# Antibody Fv design against phosphopantetheine adenylyltransferase

The target is phosphopantetheine adenylyltransferase from Williamsoniiplasma, an enzyme of coenzyme A biosynthesis. The binder is an antibody Fv, numbered sequentially along each chain.

Target sequence: MLEKQKIMFAGSFDPMHQGHLALIHRALKFFDQVVIVVTNNPEKTDQTDVDIRVQQIQTLIQNNPNIEIMINQNQLTIDFAQMHNLKFLLRGVRNIEDFSFEVEMAQANKILNPNIETIILISDAEDAKISSRFIQQIDKIRKK

Starting design: VH: QVQLLESGAVLARPGTSVKISCKASGFDLKESIMHWVKQRPGQGLEWIGGNFPKENKVMYDPKFQGRVTITADTSTSTVFMELSSLRSEDTAVYYCARQKRLRFAYWGQGTLVTVSS VL: DIQMTQSPSSLSASVGDRVTITCKASQDITNFLSWYQQKPEKAPKSLIYYANNLADGVPSRFSGSGSGTDYTLTISSLQPEDFATYYCLQGKNTPQTFGGGTKVEIK

Predicted structure:
């Protein structure tokens, strides 16, 4: 009987967009489960309510049994990963600047916990220009 | 302060419809996840459905799909639940609730609906 | 649908006793579990959210624990005002589902 291999995909997801979903589905080609970890600071007032962010993700994943959701209340990513026995971190990179940043973060995380590996996927060219911060800015400009 | 005030008790005949209101104060209904919960006399709690504003969606328990309509009027800060084709087993107290910080944090006082011939 | 099996259905205890109530989910609900207290003819009151977080204004004698499919509400030292029925609720999937409830009676 094979143990399930899981990978953690952490972020604010404010909101989750198609680029995030594409990375999740690509990761499922190599892993049995993706664990989406919504990073939430309960003291922060300028972020969308965690209930709303989680509900949006639940709608997008449509009860897919291979995708789980968890909430990280402001712990370090590698501490959260160890607490939940998650040994792999998923990151996407869109360009060289992202890659430089993600290499540095992965190296720091490896120093903090050598048992946790970072897996980097290169974003599709279309997705490279769409970030959750960019989407959020578009929403603010388009006021209803 | 956050308050949810439901409409008064209803006596209804089988086969008719009832529409219950839940007036919200102290928060912005447009930004709030609202739920409806049923409790038959002496029985447990049962989730009916929820209004999810960011997704512009209402989700229902399949047991109520087709008989329940949840709507909201943000101009009056009121959420409604309409239940049609009433049956005797619909006799219950109906609660509205606001979800905040991953729980039903605020509840209405409950509306008793009695279905009798 | 996720089924929630809550036990026991009722219990009797004395003031000062440690009381435990359990909920078992039919599948992993990843801590999307909340606990409610309901007194007769009153609306439910939130106690615990996200498995182990105490809701505002709830006494520290209440605590939540568990993960995966198995969750527990603990009252460390039962007080007279804790006479009530307790419910768990899973919020991982729609439809959201309550446990069957546990009636706590004070001896």
């Amino acid at each position: 009987m094979l143990e399930k291999q899981k990978i953690m995909f952490a972020g604010s997801f404010d909101p989750m967009h198609q680029g995030h979903l594409a990375l999740i589905h690509r990761a499922l080609k190599f892993f049995d489960q993706v664990v989406i970890v919504v990073t939430n600071n309960p003291e922060k007032t300028d972020q969308t309510d965690v209930d709303i962010r989680v509900q949006q993700i639940q709608t997008l994943i449509q009860n897919n049994p291979n995708i789980e959701i968890m909430i990280n209340q402001n712990q370090l990513t590698i501490d959260f990963a160890q607490m939940h026995n998650l040994k792999f971190l998923l990151r996407g990179v869109r360009n060289i600047e992202d890659f430089s940043f993600e290499v540095e973060m992965a190296q720091a995380n490896k120093i903090l916990n050598p048992n946790i590996e970072t897996i980097i996927l290169i974003s599709d060219a279309e997705d490279a220009k769409i970030s959750s911060r960019f989407i959020q800015q578009i929403d603010k400009i388009r006021k209803k | 302060q956050v308050q949810l005030l439901e409409s008064g008790a209803v006596l209804a005949r089988p086969g008719t419809s009832v529409k219950i209101s839940c007036k919200a104060s102290g928060f912005d209904l447009k930004e709030s996840i609202m739920h409806w919960v049923k409790q038959r006399p002496g029985q447990g709690l049962e989730w009916i459905g929820g209004n999810f504003p960011k997704e512009n969606k209402v989700m229902y328990d399949p047991k109520f799909q087709g008989r329940v309509t949840i709507t909201a009027d943000t101009s009056t800060s009121t959420v409604f639940m309409e239940l049609s084709s009433l049956r005797s087993e619909d006799t219950a107290v109906y609660y509205c609730a606001r979800q905040k910080r991953l729980r039903f944090a605020y509840w209405g006082q409950g509306t008793l609906v009695t279905v009798s011939s | 649908d996720i089924q929630m099996t809550q036990s026991p259905s009722s219990l009797s205890a004395s003031v000062g006793d440690r009381v435990t109530i359990t909920c078992k989910a039919s599948q992993d609900i990843t801590n999307f579990l909340s606990w409610y207290q309901q007194k007769p003819e009153k609306a439910p009151k939130s106690l615990i959210y996200y498995a182990n977080n105490l809701a505002d204004g709830v006494p520290s004698r209440f605590s939540g624990s568990g993960s995966g499919t198995d969750y527990t509400l603990t009252i460390s030292s039962l007080q007279p005002e804790d006479f009530a029925t307790y419910y768990c609720l899973q919020g991982k999937n729609t439809p959201q589902t309550f446990g069957g409830g546990t009636k706590v009676e004070i001896k």

The site comprises a target helix spanning Val50 to Thr59, a strand including Glu68 to Ile71, and loop residues such as Asp49 and Asn63. All structures and outcomes here are computed, and none has been checked by experiment. Each step is compared with the current lead, initially the starting design.

## Step 1: heavy-chain Ile33→Thr + Phe52→Leu

Ile33 in CDR-H1 rests against target Asp51 and Ile52, and Phe52 in CDR-H2 against target Gln55. The pair of edits is predicted to be tolerated, and the lead stays. Thr33 hydrogen-bonds to Gln55, Leu52 keeps the packing there, and heavy-chain Pro53 meets target Ile52, which may offset the lost isoleucine contacts.

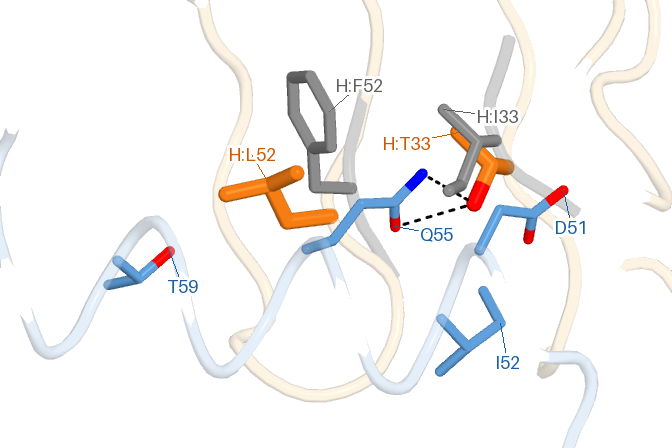
Heavy-chain Ile33→Thr + Phe52→Leu near target Asp51, Ile52, Gln55 and Thr59, with old side chains gray, new ones orange and target residues blue. These views use one predicted model apiece and draw its polar contacts as dashes; the text goes by what most predictions agree on, which may be fewer bonds.

## Step 2: heavy-chain Ile33→Trp

A large aromatic ring replaces the isoleucine lying on target Asp51 and Ile52. The modelled interface deteriorates, and the edit is dropped. Trp33 moves onto target Gln55, while heavy-chain Phe52 and Lys54 lose their packing. In these surroundings, the ring seems to displace its neighbours.

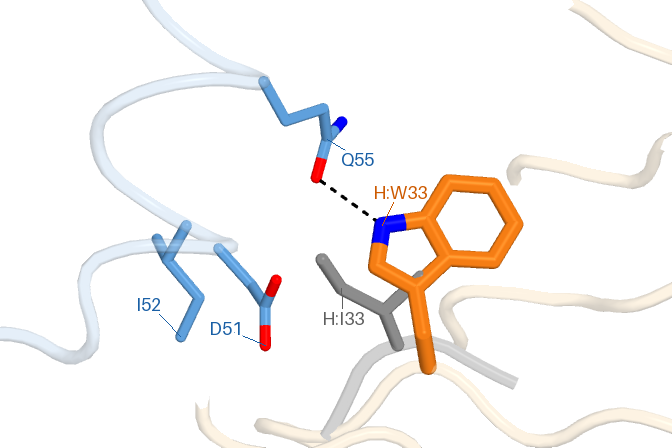
Heavy-chain Ile33→Trp with target Asp51, Ile52 and Gln55.

## Step 3: heavy-chain Lys100→Ile

Lys100 in CDR-H3 forms a salt bridge with target Asp49. The edit is predicted to be damaging and is not kept. Ile100 only grazes target Asp49 and Asp51, so a charge pair is apparently lost with little in return.

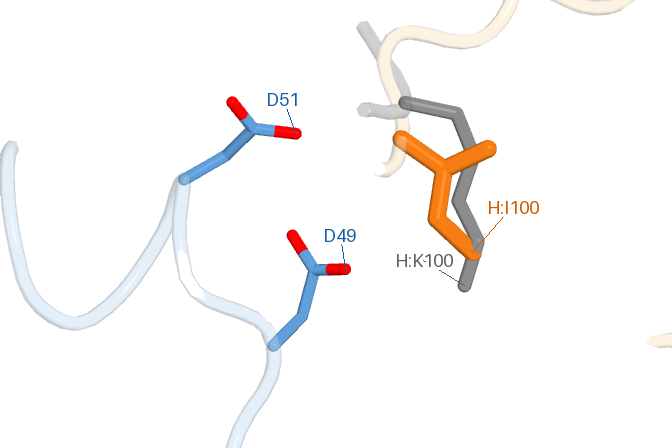
Heavy-chain Lys100→Ile with target Asp49 and Asp51.

## Step 4: heavy-chain Phe52→Leu + light-chain Phe32→Tyr + Asn93→Met

Heavy-chain Phe52 touches target Gln55. Light-chain Phe32 (CDR-L1) covers target Val54, Ile69 and Ile71, and Asn93 (CDR-L3) meets target Asn63. The modelled interface holds about level, leaving the lead unchanged. Leu52 shifts to target Ile52, and Met93 finds no stable partner. Tyr32 packs against Ile69 and hydrogen-bonds to its backbone, perhaps compensating for reduced hydrophobic coverage.

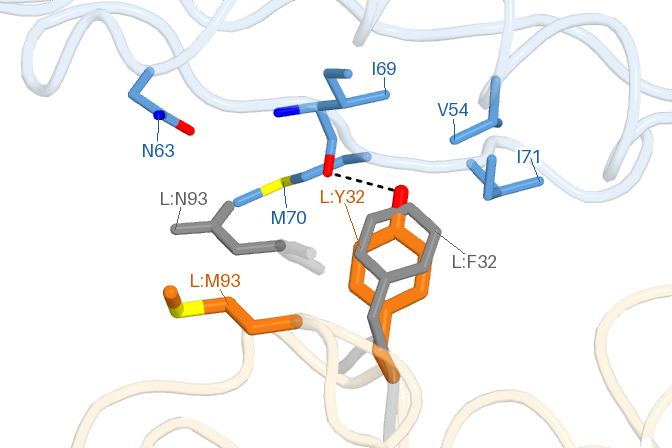
Light-chain Phe32→Tyr + Asn93→Met with target Val54, Asn63, Ile69, Met70 and Ile71.

## Step 5: heavy-chain Gln99→Arg + Leu102→Lys + light-chain Asn93→Gln

In CDR-H3, Gln99 and the backbone of Leu102 hydrogen-bond to target Asp51, while the leucine side chain lies on target Val50 and Ile71. Light-chain Asn93 touches target Asn63. The combination is predicted to be severely damaging and is discarded. No reliable bound arrangement emerges, so contacts cannot explain the result. A charge on the hydrophobic patch or crowding at 99 could be responsible.

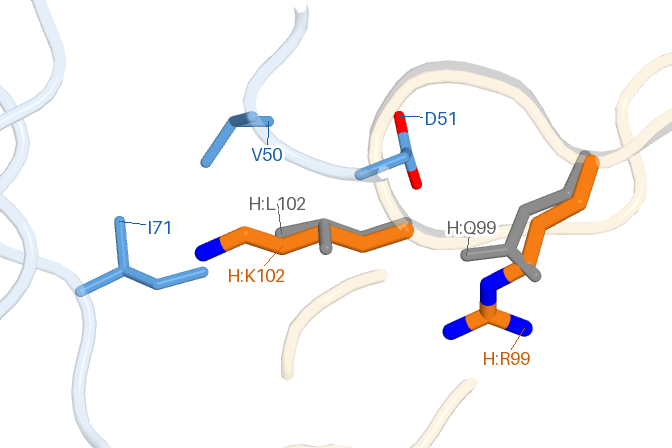
Heavy-chain Gln99→Arg + Leu102→Lys, laid onto the earlier design's pose, with target Val50, Asp51 and Ile71.

## Step 6: heavy-chain Lys57→Leu

Lys57 in CDR-H2 leans on target Thr59. The modelled interface improves, and this variant becomes the current lead. Leu57 packs against target Gln55, heavy-chain Phe52 moves from there to target Ile52 as Lys54 leaves it, and heavy-chain Glu55 hydrogen-bonds to target Gln56. An uncharged side chain probably sits more easily on this neutral stretch of helix.

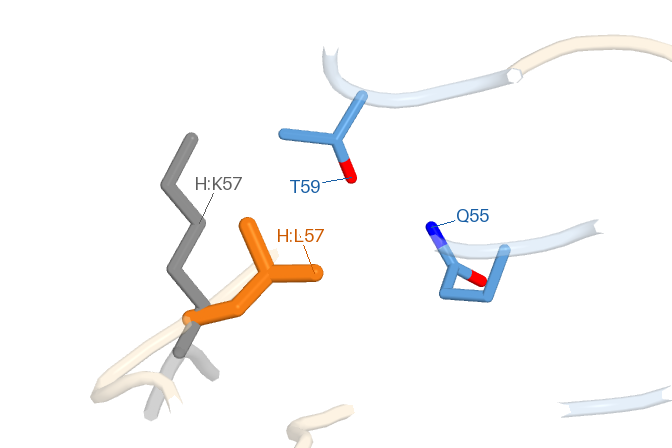
Heavy-chain Lys57→Leu with target Gln55 and Thr59.

## Step 7: heavy-chain Phe52→Tyr + Arg103→Gln

Phe52 now rests on target Ile52, and Arg103 in CDR-H3 only brushes target Asp51. Together the edits are predicted to be advantageous, and both are carried forward. The new residues make the same contacts as the old, leaving the gain unexplained and neither edit singled out.

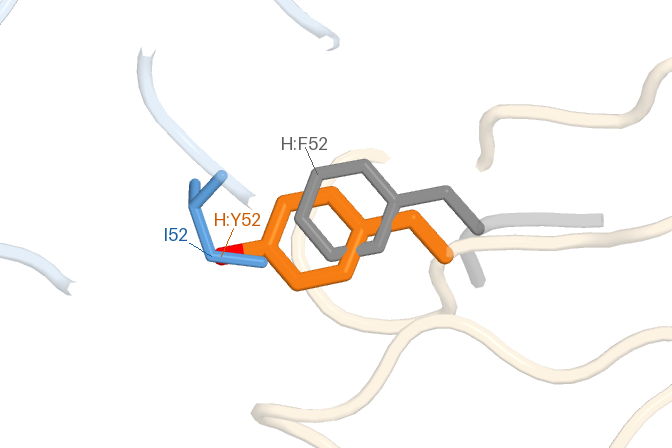
Heavy-chain Phe52→Tyr with target Ile52.

## Step 8: heavy-chain Ile33→Trp + Gln99→Ser + light-chain Thr94→Pro

In the current lead, Ile33 touches target Asp51, Ile52 and Gln55, and Gln99 hydrogen-bonds to Asp51. The backbone of light-chain Thr94 (CDR-L3) bonds to target Asn63. The modelled interface improves, and all three edits join the lead.

Trp33 stretches across target Ile52, Gln55 and Thr59. Ser99 hydrogen-bonds to both Asp51 and Gln55, heavy-chain His35 also bonds to Gln55, and heavy-chain Leu57 shifts to target Gln56. Pro94 keeps the backbone bond and adds packing against target Gln58. The smaller serine may make room for the tryptophan that was damaging in step 2, although CDR-H2 has also changed since then.

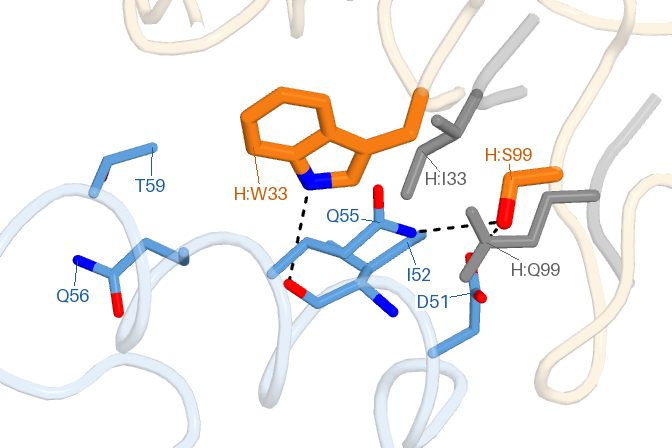
Heavy-chain Ile33→Trp + Gln99→Ser with target Asp51, Ile52, Gln55, Gln56 and Thr59.

## Step 9: heavy-chain Tyr52→Phe + Ser99→Gln

Tyr52, on target Ile52, and Ser99, bonded to target Asp51 and Gln55, return to their starting identities. The modelled interface deteriorates sharply, so the lead keeps both. The variant has no dependable docked structure. Glutamine may crowd heavy-chain Trp33, but the lost tyrosine hydroxyl could also matter.

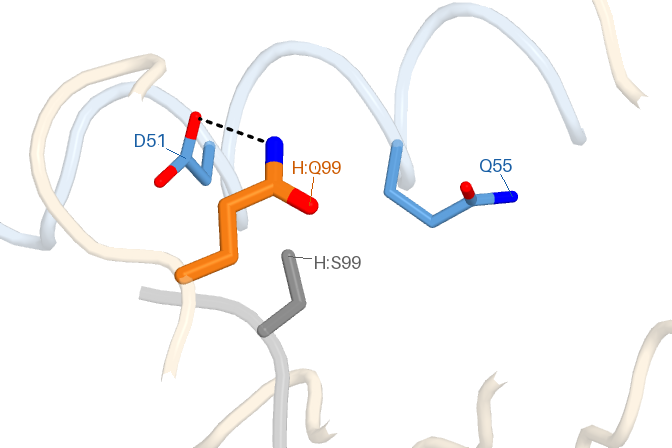
Heavy-chain Ser99→Gln with target Asp51 and Gln55.

## Step 10: heavy-chain Ser99→Gly + Lys100→Arg + light-chain Thr30→Pro

Ser99 links target Asp51 and Gln55. Lys100 now only skims target Asp49 and Asp51, as light-chain Thr30 (CDR-L1) does target Glu68 to Met70. These edits are predicted to be strongly damaging and are set aside. Arg100 forms a salt bridge with Asp49 and Pro30 meets Glu68, but the bonds from position 99 and heavy-chain His35 vanish. Light-chain Asp28 also approaches the like-charged Glu68. Losing the polar network plausibly outweighs the new contacts.

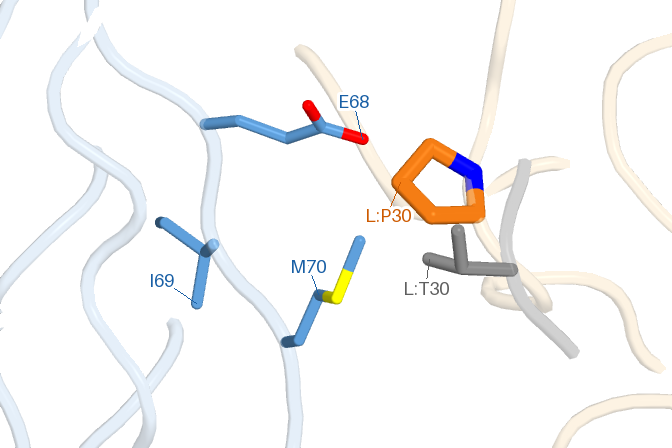
Light-chain Thr30→Pro with target Glu68, Ile69 and Met70.

## Step 11: heavy-chain Ser99→Lys + light-chain Gly91→His + Lys92→Leu

Ser99 bonds to target Asp51 and Gln55. In CDR-L3, the backbones of Gly91 and Lys92 hydrogen-bond to target Gln58, and Lys92 also pairs with target Glu68 and bonds to the Ile69 backbone. The modelled interface deteriorates greatly, and the lead stands. With no trustworthy placement of the Fv, added bulk and the lost salt bridge remain only possible causes.

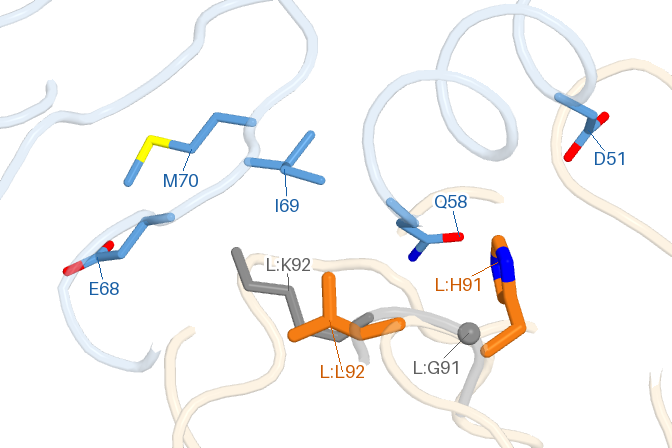
Light-chain Gly91→His + Lys92→Leu with target Asp51, Gln58, Glu68, Ile69 and Met70.

## Step 12: heavy-chain Trp33→Ile

Trp33 covers target Ile52, Gln55 and Thr59. Restoring isoleucine is predicted to be highly damaging, so tryptophan stays. Ile33 regains target Asp51 but misses Thr59, and heavy-chain His35 and Ser99 lose their bonds to Gln55. This single edit shows that the lead depends on Trp33, probably both for packing and for positioning Gln55. Read with step 2, it suggests that the ring's value depends on its neighbours.

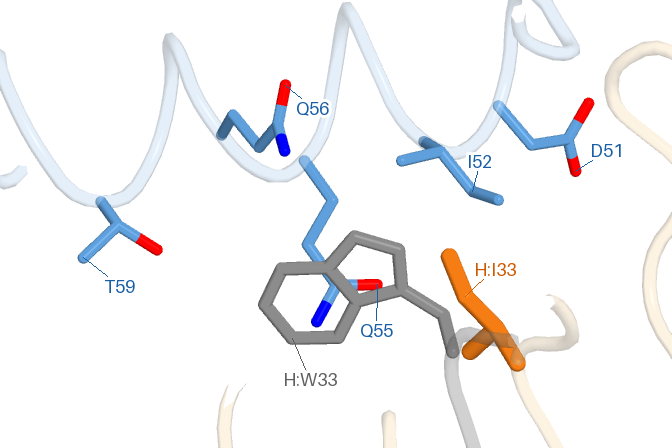
Heavy-chain Trp33→Ile with target Asp51, Ile52, Gln55, Gln56 and Thr59.

## Step 13: light-chain Phe32→Trp

Phe32 lies across target Val54, Ile69, Met70 and Ile71. The larger ring is predicted to be tolerated, and the lead is unchanged. Trp32 covers the same patch apart from Met70, so its extra size seems to add little.

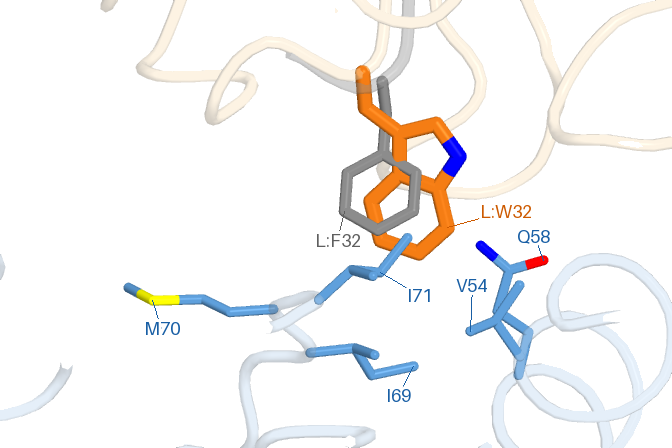
Light-chain Phe32→Trp with target Val54, Gln58, Ile69, Met70 and Ile71.

## Step 14: heavy-chain Glu55→Asn + Ser99→Gln

Glu55 in CDR-H2 hydrogen-bonds to target Gln56, and Ser99 to target Asp51 and Gln55. The modelled interface deteriorates severely, and neither edit is kept. No convincing complex forms from which to read contacts. The glutamine shared with step 9 casts suspicion on position 99, though it is never changed alone.

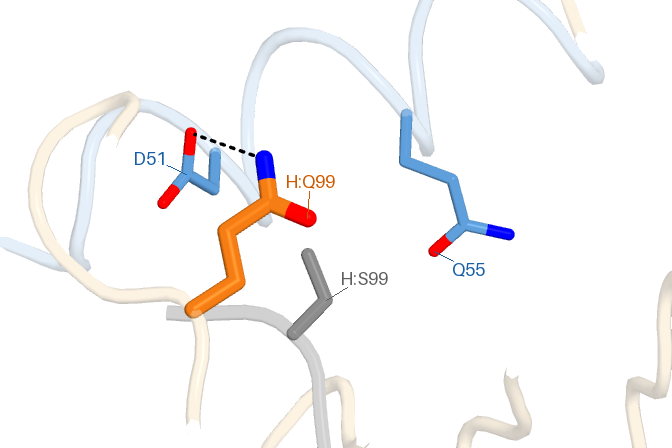
Heavy-chain Ser99→Gln with target Asp51 and Gln55.

## Step 15: heavy-chain Leu102→Ile + light-chain Tyr50→Met

Leu102 sits against target Val50, Asp51 and Ile71, and light-chain Tyr50 (CDR-L2) against Ile71. The swaps are predicted to be tolerated and do not displace the lead. Ile102 keeps the packing and the backbone bond to Asp51, and takes over target Val54 from light-chain Phe32. Met50 still meets Ile71. This patch appears to accept several hydrophobic shapes.

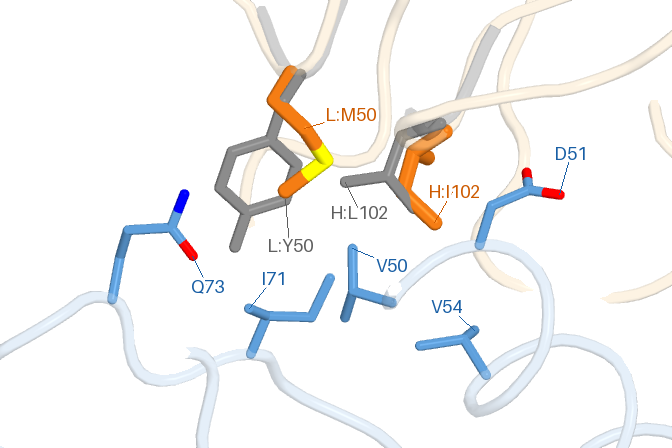
Heavy-chain Leu102→Ile + light-chain Tyr50→Met with target Val50, Asp51, Val54, Ile71 and Gln73.

## Final design

The best design is the lead from step 8, carrying heavy-chain Ile33→Trp + Phe52→Tyr + Lys57→Leu + Gln99→Ser + Arg103→Gln and light-chain Thr94→Pro. Its interface is modelled with confidence and is predicted to be far better than the starting one.

Final sequence: VH: QVQLLESGAVLARPGTSVKISCKASGFDLKESWMHWVKQRPGQGLEWIGGNYPKENLVMYDPKFQGRVTITADTSTSTVFMELSSLRSEDTAVYYCARSKRLQFAYWGQGTLVTVSS VL: DIQMTQSPSSLSASVGDRVTITCKASQDITNFLSWYQQKPEKAPKSLIYYANNLADGVPSRFSGSGSGTDYTLTISSLQPEDFATYYCLQGKNPPQTFGGGTKVEIK

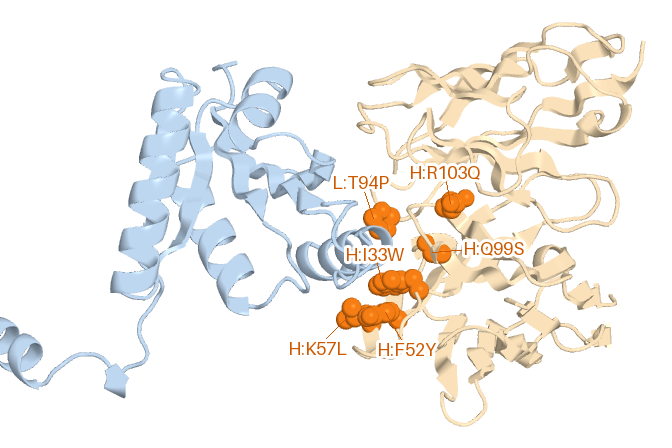
The whole final complex, with the target pale blue, the binder pale orange and side chains that differ from the start as orange spheres.

## What this target wants from a binder

On the target helix, the predictions favor heavy-chain Trp33 over Ile52, Gln55 and Thr59, accompanied by a small hydrogen-bonding Ser99 between target Asp51 and Gln55. Heavy-chain His35 supports this network, with aromatic Tyr52 and nonpolar Leu57 packing alongside.

For the target's hydrophobic patch of Val50, Val54, Ile69 and Ile71, they favor leucine or isoleucine at heavy-chain 102, an aromatic ring at light-chain 32, and tyrosine or methionine at light-chain 50. The best model also retains CDR-H3 backbone bonds to target Asp49 and Asp51, CDR-L3 backbone bonds to target Gln58 and Asn63, and the salt bridge from light-chain Lys92 to target Glu68.

The predictions argue against adding heavy-chain Trp33 without its supporting neighbours, shrinking it to isoleucine once they are present, or placing isoleucine at heavy-chain 100 where lysine pairs with target Asp49. Replacing heavy-chain Ser99, charging heavy-chain 102 and altering light-chain Gly91 and Lys92 also look unfavorable, though that evidence comes only from combined edits.